# Reshaping a minibinder against a bacterial OmpA-like domain

Our target was a bacterial protein containing an OmpA-like domain, and the sequence we used may represent just that domain.

Target sequence: MNEKETELLDTGKITVRDIKFETAKWNILPESYKVLDEVGTILIQWPELRVEIGGHADARGSDAYNHDLSHKRANSVLEYLTGKFPGISTSQYTAVGYGESQPVAPNTTVEGMAKNRRVEFKVLNTEVLKKEQERRRTLKKGE

The binder was a helical miniprotein of 79 residues.

Starting design: ESEEALERVLEDIRRDVDALAAAIKRHGRDPERRAQFRAQKQELRRRLEDLARRQQAAGLWNSSMLDYLFHRVKVLMAQ

The site on the target consisted mostly of loops, one around Ile19 to Ala24 and another around Asp58 to Ser62, flanked by helical residues such as Tyr65, Arg73 and Val110. The binder met it mainly with its third helix and the preceding loop. All structures, and all verdicts on whether binding rose, fell or held, came from computation rather than measurement.

A script chose the substitutions, and each trial was built on and compared with the running best, initially the starting design.

## Trial 1: p.Ser63Ala/p.Ser64Ala

Under p.Ser63Ala/p.Ser64Ala, predicted affinity for the target went down sharply, and no reliable bound arrangement emerged. The binder's Ser63 had only grazed the target's Asp58 and Arg117, whereas Ser64 had hydrogen-bonded to both the side chain and backbone of Asp58. Alanine has no hydroxyl, so position 64 was the likelier culprit, although the pair was not separated.

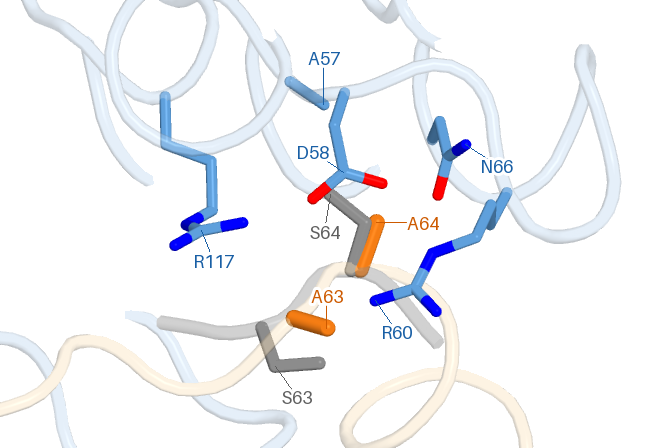
The p.Ser63Ala/p.Ser64Ala substitutions near target Asp58 and Arg117, with old side chains gray, new ones orange and target residues blue. These views use one predicted model apiece and draw its polar contacts as dashes; only those that persist from model to model count as bonds in the text.

## Trial 2: p.Ser64Asn/p.Met65Gln

Our model suggested that p.Ser64Asn/p.Met65Gln hindered recognition of the target. Asn64 still hydrogen-bonded to the backbone of the target's Asp58 and now touched Ala57, but serine's other bonding to Asp58 was gone. Gln65 lay against the target's Arg60 without reaching Gly61, as methionine had. Either loss could have mattered.

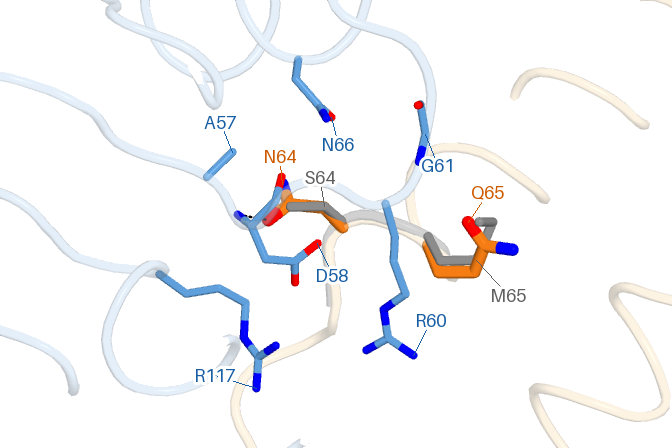
The p.Ser64Asn/p.Met65Gln substitutions beside target Ala57, Asp58, Arg60 and Gly61.

## Trial 3: p.Glu7Ile

Let's talk about p.Glu7Ile. It hurt predicted binding to the target. Glu7, on the binder's first helix, had formed a salt bridge with the target's Arg60 and rested against Val110. Uncharged isoleucine merely brushed those residues and Met113, so it apparently gave up a useful charge pair without gaining hydrophobic packing.

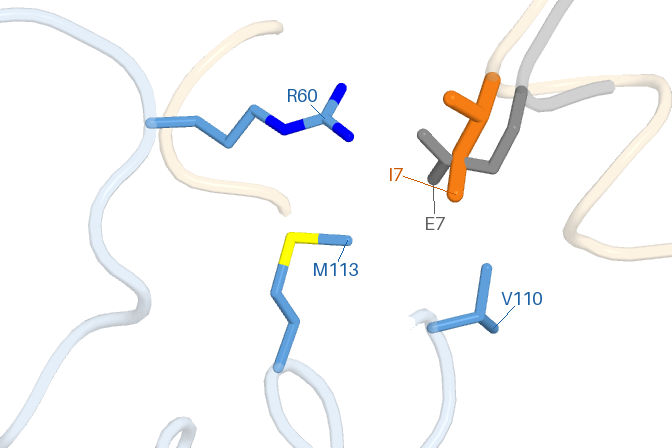
The p.Glu7Ile substitution with target Arg60, Val110 and Met113.

## Trial 4: p.Ala52His/p.Asn62Met/p.Met65Gln/p.Leu66Thr

Under p.Ala52His/p.Asn62Met/p.Met65Gln/p.Leu66Thr, computed affinity fell steeply, leaving no trustworthy complex to inspect. The binder's loop residue Asn62 had hydrogen-bonded to the target backbone at Ile19 and Phe21, a job methionine's side chain is ill-equipped for. But Leu66 had also leaned on the target's Thr23, Ala52 had skimmed it, and Met65 had covered Arg60 and Gly61, so blame could not be assigned.

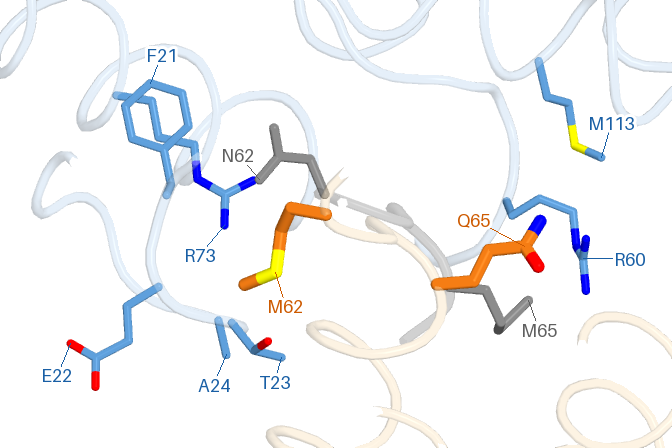
The p.Asn62Met/p.Met65Gln substitutions, laid onto the earlier pose, with target Phe21, Thr23 and Arg60.

## Trial 5: p.Leu10Arg/p.Asn62Ser/p.Ser63Gln/p.Asp67Glu

Our model suggested that p.Leu10Arg/p.Asn62Ser/p.Ser63Gln/p.Asp67Glu severely hindered recognition, and it could not place the binder with confidence. Asp67, on the third helix, had made a salt bridge with the target's Arg73 and a hydrogen bond to the backbone of Ala24. Glutamate kept the charge but lengthened the reach, while serine shortened it at position 62, and either might have upset the geometry. Leu10 and Ser63 had made only glancing contact.

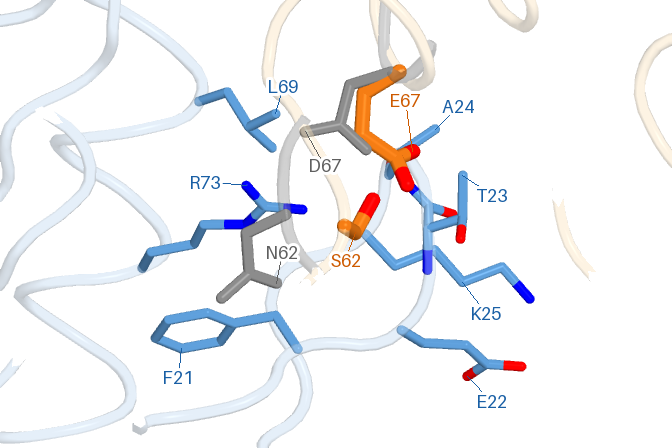
The p.Asn62Ser/p.Asp67Glu substitutions, laid onto the earlier pose, with target Phe21, Ala24 and Arg73.

## Trial 6: p.Glu3Ala/p.Ala52Pro/p.Met65Leu/p.Asp67Pro

Now for p.Glu3Ala/p.Ala52Pro/p.Met65Leu/p.Asp67Pro. This set badly hurt predicted binding, and no credible docked structure remained. Prolines entered the binder's second and third helices, where they could disrupt backbone hydrogen bonding, and one removed the charge facing the target's Arg73. The side chains resting on the target's Val110 and Arg60, Glu3 and Met65 respectively, changed too, so several explanations stayed open.

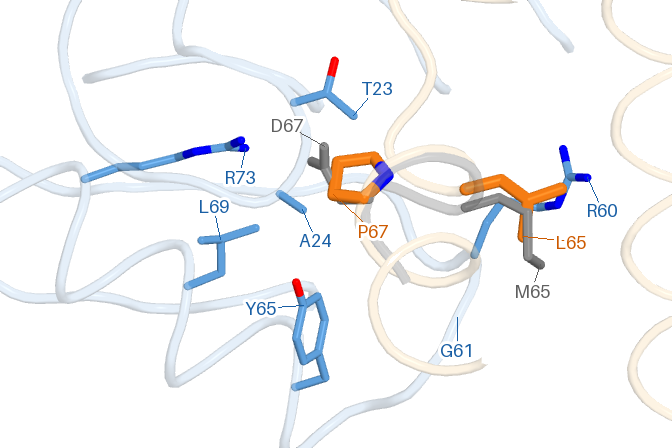
The p.Met65Leu/p.Asp67Pro substitutions, laid onto the earlier pose, with target Ala24, Arg60 and Arg73.

## Trial 7: p.Ser64Pro

Under p.Ser64Pro, predicted affinity dropped heavily, and the binder's placement became uncertain. Serine had engaged the target's Asp58 through both its side chain and its backbone. Proline has neither a hydroxyl nor a backbone NH, which probably explained why this substitution alone was so costly.

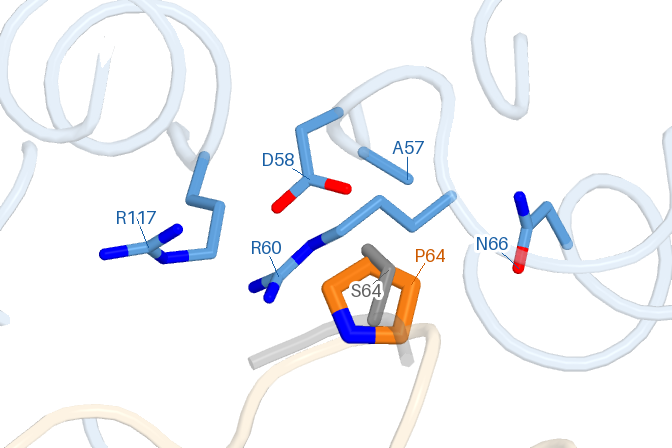
The p.Ser64Pro substitution beside target Ala57, Asp58 and Arg60.

## Trial 8: p.Glu7Leu/p.Ser64Met

Our model suggested that p.Glu7Leu/p.Ser64Met greatly weakened recognition, with no dependable binding mode. Both substitutions put hydrophobic side chains opposite charged target residues: Leu7 could not pair with Arg60, and the long Met64 offered Asp58 no hydroxyl. Their separate costs were unknown.

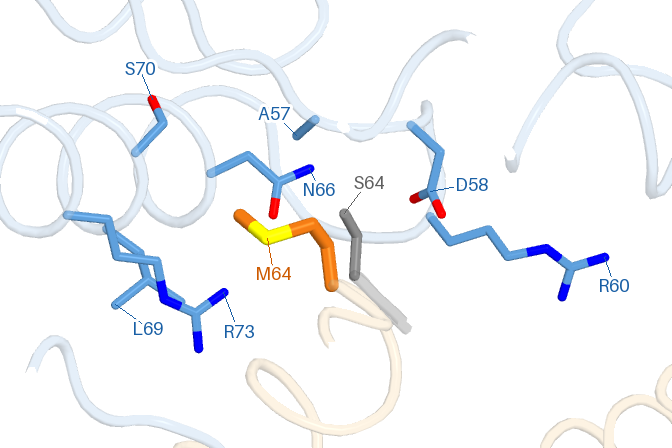
The p.Ser64Met substitution among target Asp58, Asn66 and Leu69.

## Trial 9: p.Phe70Tyr

Let's turn to p.Phe70Tyr. It helped predicted binding to the target. On the binder's third helix, phenylalanine had rested on the target's Thr23, and tyrosine extended that contact to Ala24. The added hydroxyl made no evident hydrogen bond, so broader coverage of the loop was the more plausible explanation. This design became the running best.

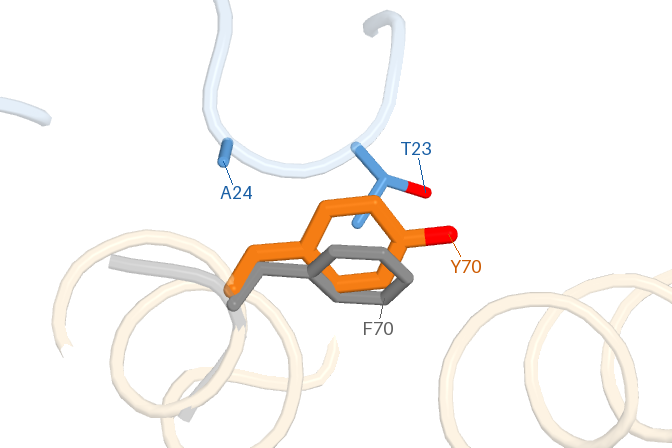
The p.Phe70Tyr substitution next to target Thr23 and Ala24.

## Trial 10: p.Glu43Ala/p.Ser64Thr

Under p.Glu43Ala/p.Ser64Thr, computed affinity went up. Threonine retained a hydroxyl, along with hydrogen bonds to the side chain and backbone of the target's Asp58. However, the bond from its own backbone was lost, as was the contact between the binder's Met65 and the target's Gly61. Position 43, on the second helix, had no lasting target contact before or after. The contacts did not explain the gain, and neither substitution could claim it alone. Both joined Tyr70 in the running best.

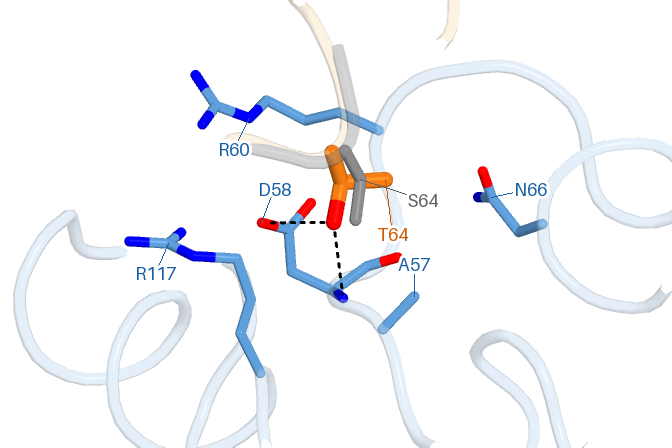
The p.Ser64Thr substitution beside target Ala57, Asp58 and Arg60.

## Trial 11: p.Trp61Tyr

Our model suggested that p.Trp61Tyr had little effect on recognition. In the binder's loop, tyrosine lay against the target's Lys20 and Leu29 just as tryptophan had. A smaller aromatic ring seemed sufficient to cover the leucine and the lysine's hydrocarbon stem. The running best kept Trp61.

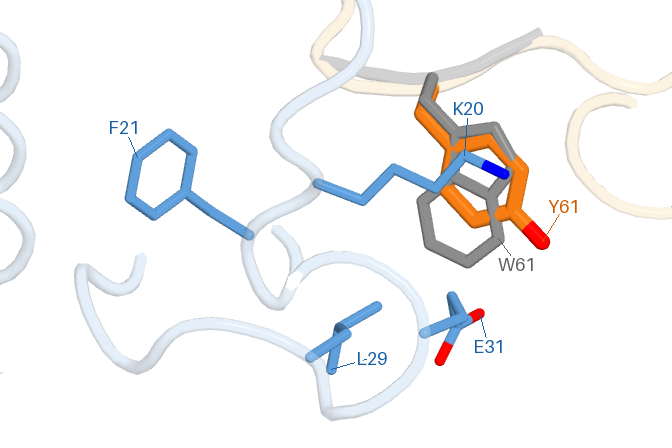
The p.Trp61Tyr substitution with target Lys20 and Leu29.

## Trial 12: p.Thr64Asn/p.Met65Trp

Consider p.Thr64Asn/p.Met65Trp. It hurt predicted binding considerably. Asn64 hydrogen-bonded to the target's Asp58, Asn66 and the backbone of Arg60, but lost threonine's snug packing on Asp58, touching Ala57 instead. Trp65 covered the target's Arg60 and Gly61. Elsewhere, the binder's Glu3 gained a salt bridge to Arg117 and its Trp61 reached Phe21. These added contacts did not explain the decline. Perhaps the larger side chains strained the fit.

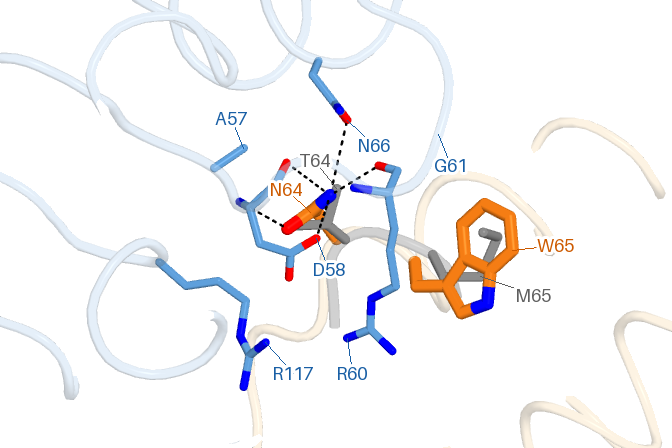
The p.Thr64Asn/p.Met65Trp substitutions with target Asp58, Arg60, Gly61 and Asn66.

## Trial 13: p.Tyr70Val

Under p.Tyr70Val, predicted affinity held roughly steady. Valine touched the target's Thr23 and Ala24, as tyrosine had, so neither ring nor hydroxyl appeared essential. What these side chains shared, and phenylalanine had lacked, was contact with Ala24, which may have been the useful feature. Tyr70 stayed in the running best.

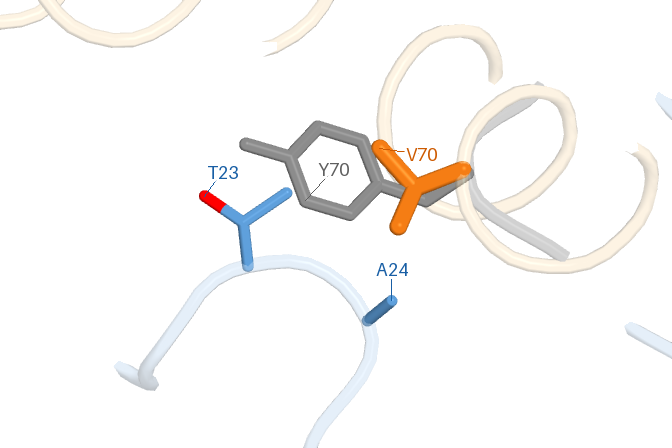
The p.Tyr70Val substitution next to target Thr23 and Ala24.

## Trial 14: p.Met65Glu/p.Tyr68Asp

Our model suggested that p.Met65Glu/p.Tyr68Asp strongly hindered recognition, yielding no convincing complex. The binder's Met65 had lain along the target's Arg60, and its Tyr68 had spread across Gly61, Ser62 and Tyr65. The acids probably sacrificed that packing, and placing them around Asp67 crowded the helix with negative charge.

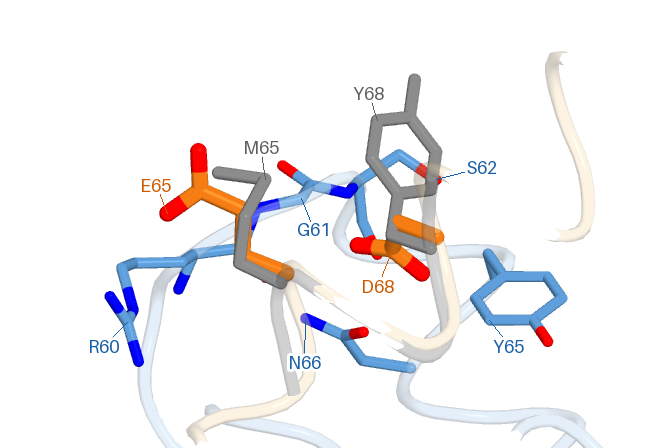
The p.Met65Glu/p.Tyr68Asp substitutions, laid onto the earlier pose, with target Arg60, Gly61, Ser62 and Tyr65.

## Trial 15: p.Glu7Asp/p.Ala52Arg/p.Gln56Asp/p.Tyr68Phe

Let's look at p.Glu7Asp/p.Ala52Arg/p.Gln56Asp/p.Tyr68Phe. The combination did great harm to predicted binding, and the docking became unreliable. The shorter Asp7 might have fallen short of the target's Arg60, and Phe68 lacked the hydroxyl of the tyrosine that had lain by Ser62. Positions 52 and 56, previously at the fringe of the target's Thr23, both acquired charges. No single cause could be isolated.

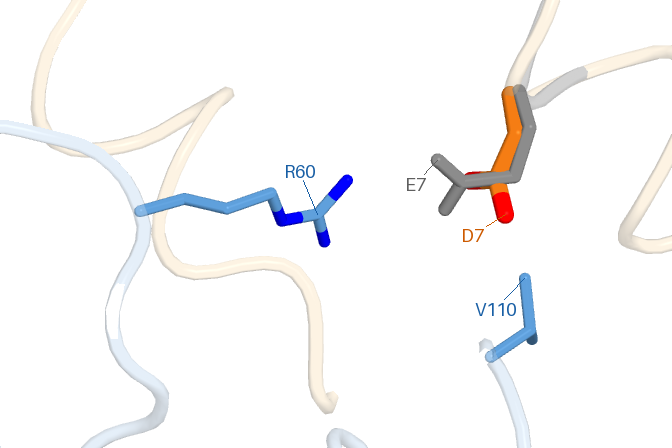
The p.Glu7Asp substitution, laid onto the earlier pose, with target Arg60 and Val110.

## Trial 16: p.Lys25Arg/p.Ala52Asp/p.Trp61Tyr/p.Ser63Asn

Under p.Lys25Arg/p.Ala52Asp/p.Trp61Tyr/p.Ser63Asn, predicted affinity went up. Asp52 packed against and hydrogen-bonded to the target's Thr23, which alanine had scarcely reached. Asn63 likewise turned a faint contact with the target's Arg60 into a hydrogen bond, and the binder's Glu3 gained a salt bridge with Arg117. Tyr61, neutral on its own earlier, stayed on Lys20 and Leu29, while position 25 still made no persistent target contact. The new polar contacts were plausible contributors, though none was tested alone. All four substitutions entered the running best.

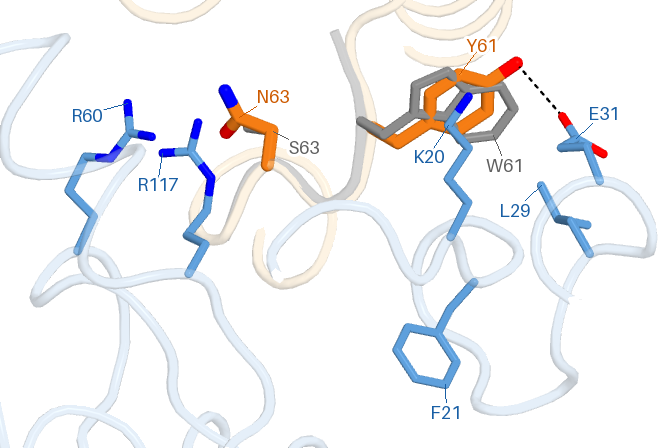
The p.Trp61Tyr/p.Ser63Asn substitutions with target Lys20, Leu29, Arg60 and Arg117.

## What the predictions favored

That last design was the best overall, with a confidently modelled interface and far better predicted binding than the start. It carried p.Lys25Arg/p.Glu43Ala/p.Ala52Asp/p.Trp61Tyr/p.Ser63Asn/p.Ser64Thr/p.Phe70Tyr.

Final design: ESEEALERVLEDIRRDVDALAAAIRRHGRDPERRAQFRAQKQALRRRLEDLDRRQQAAGLYNNTMLDYLYHRVKVLMAQ

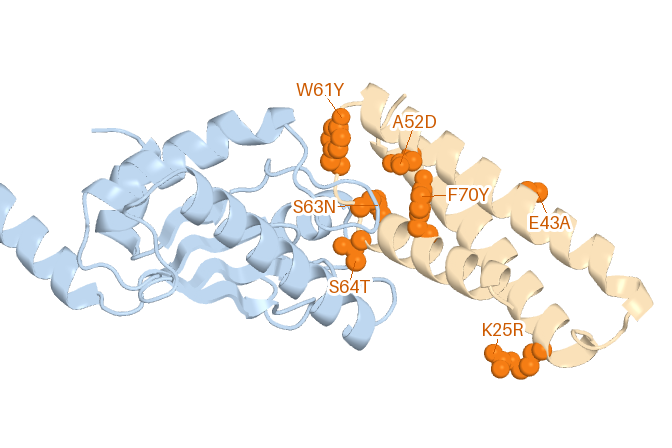
The whole final complex, with the target pale blue, the binder pale orange and side chains differing from the start as orange spheres.

So what did this target want? The predictions favored a polar core: a small hydroxyl-bearing residue, serine or threonine, at binder position 64 facing the target's Asp58, and glutamate at 7 pairing with Arg60. They also favored keeping Asn62 against the target backbone and Asp67 against Arg73, although those were only changed alongside other positions. Asp52 and Asn63 added hydrogen bonds at the edges, and Glu3 paired with the target's Arg117.

Around that core, the favored designs packed Met65 on the target's Arg60, Leu66 on Thr23, and Tyr68 and His71 on Tyr65. Binder position 61 accepted tryptophan or tyrosine, and position 70 did best with tyrosine or valine, both reaching the target's Ala24.

The predictions argued against proline at 64 and a hydrophobic residue at 7. Less directly, they warned against alanine, asparagine or methionine at 64, acids at 65 and 68 together, and changing several established contacts at once.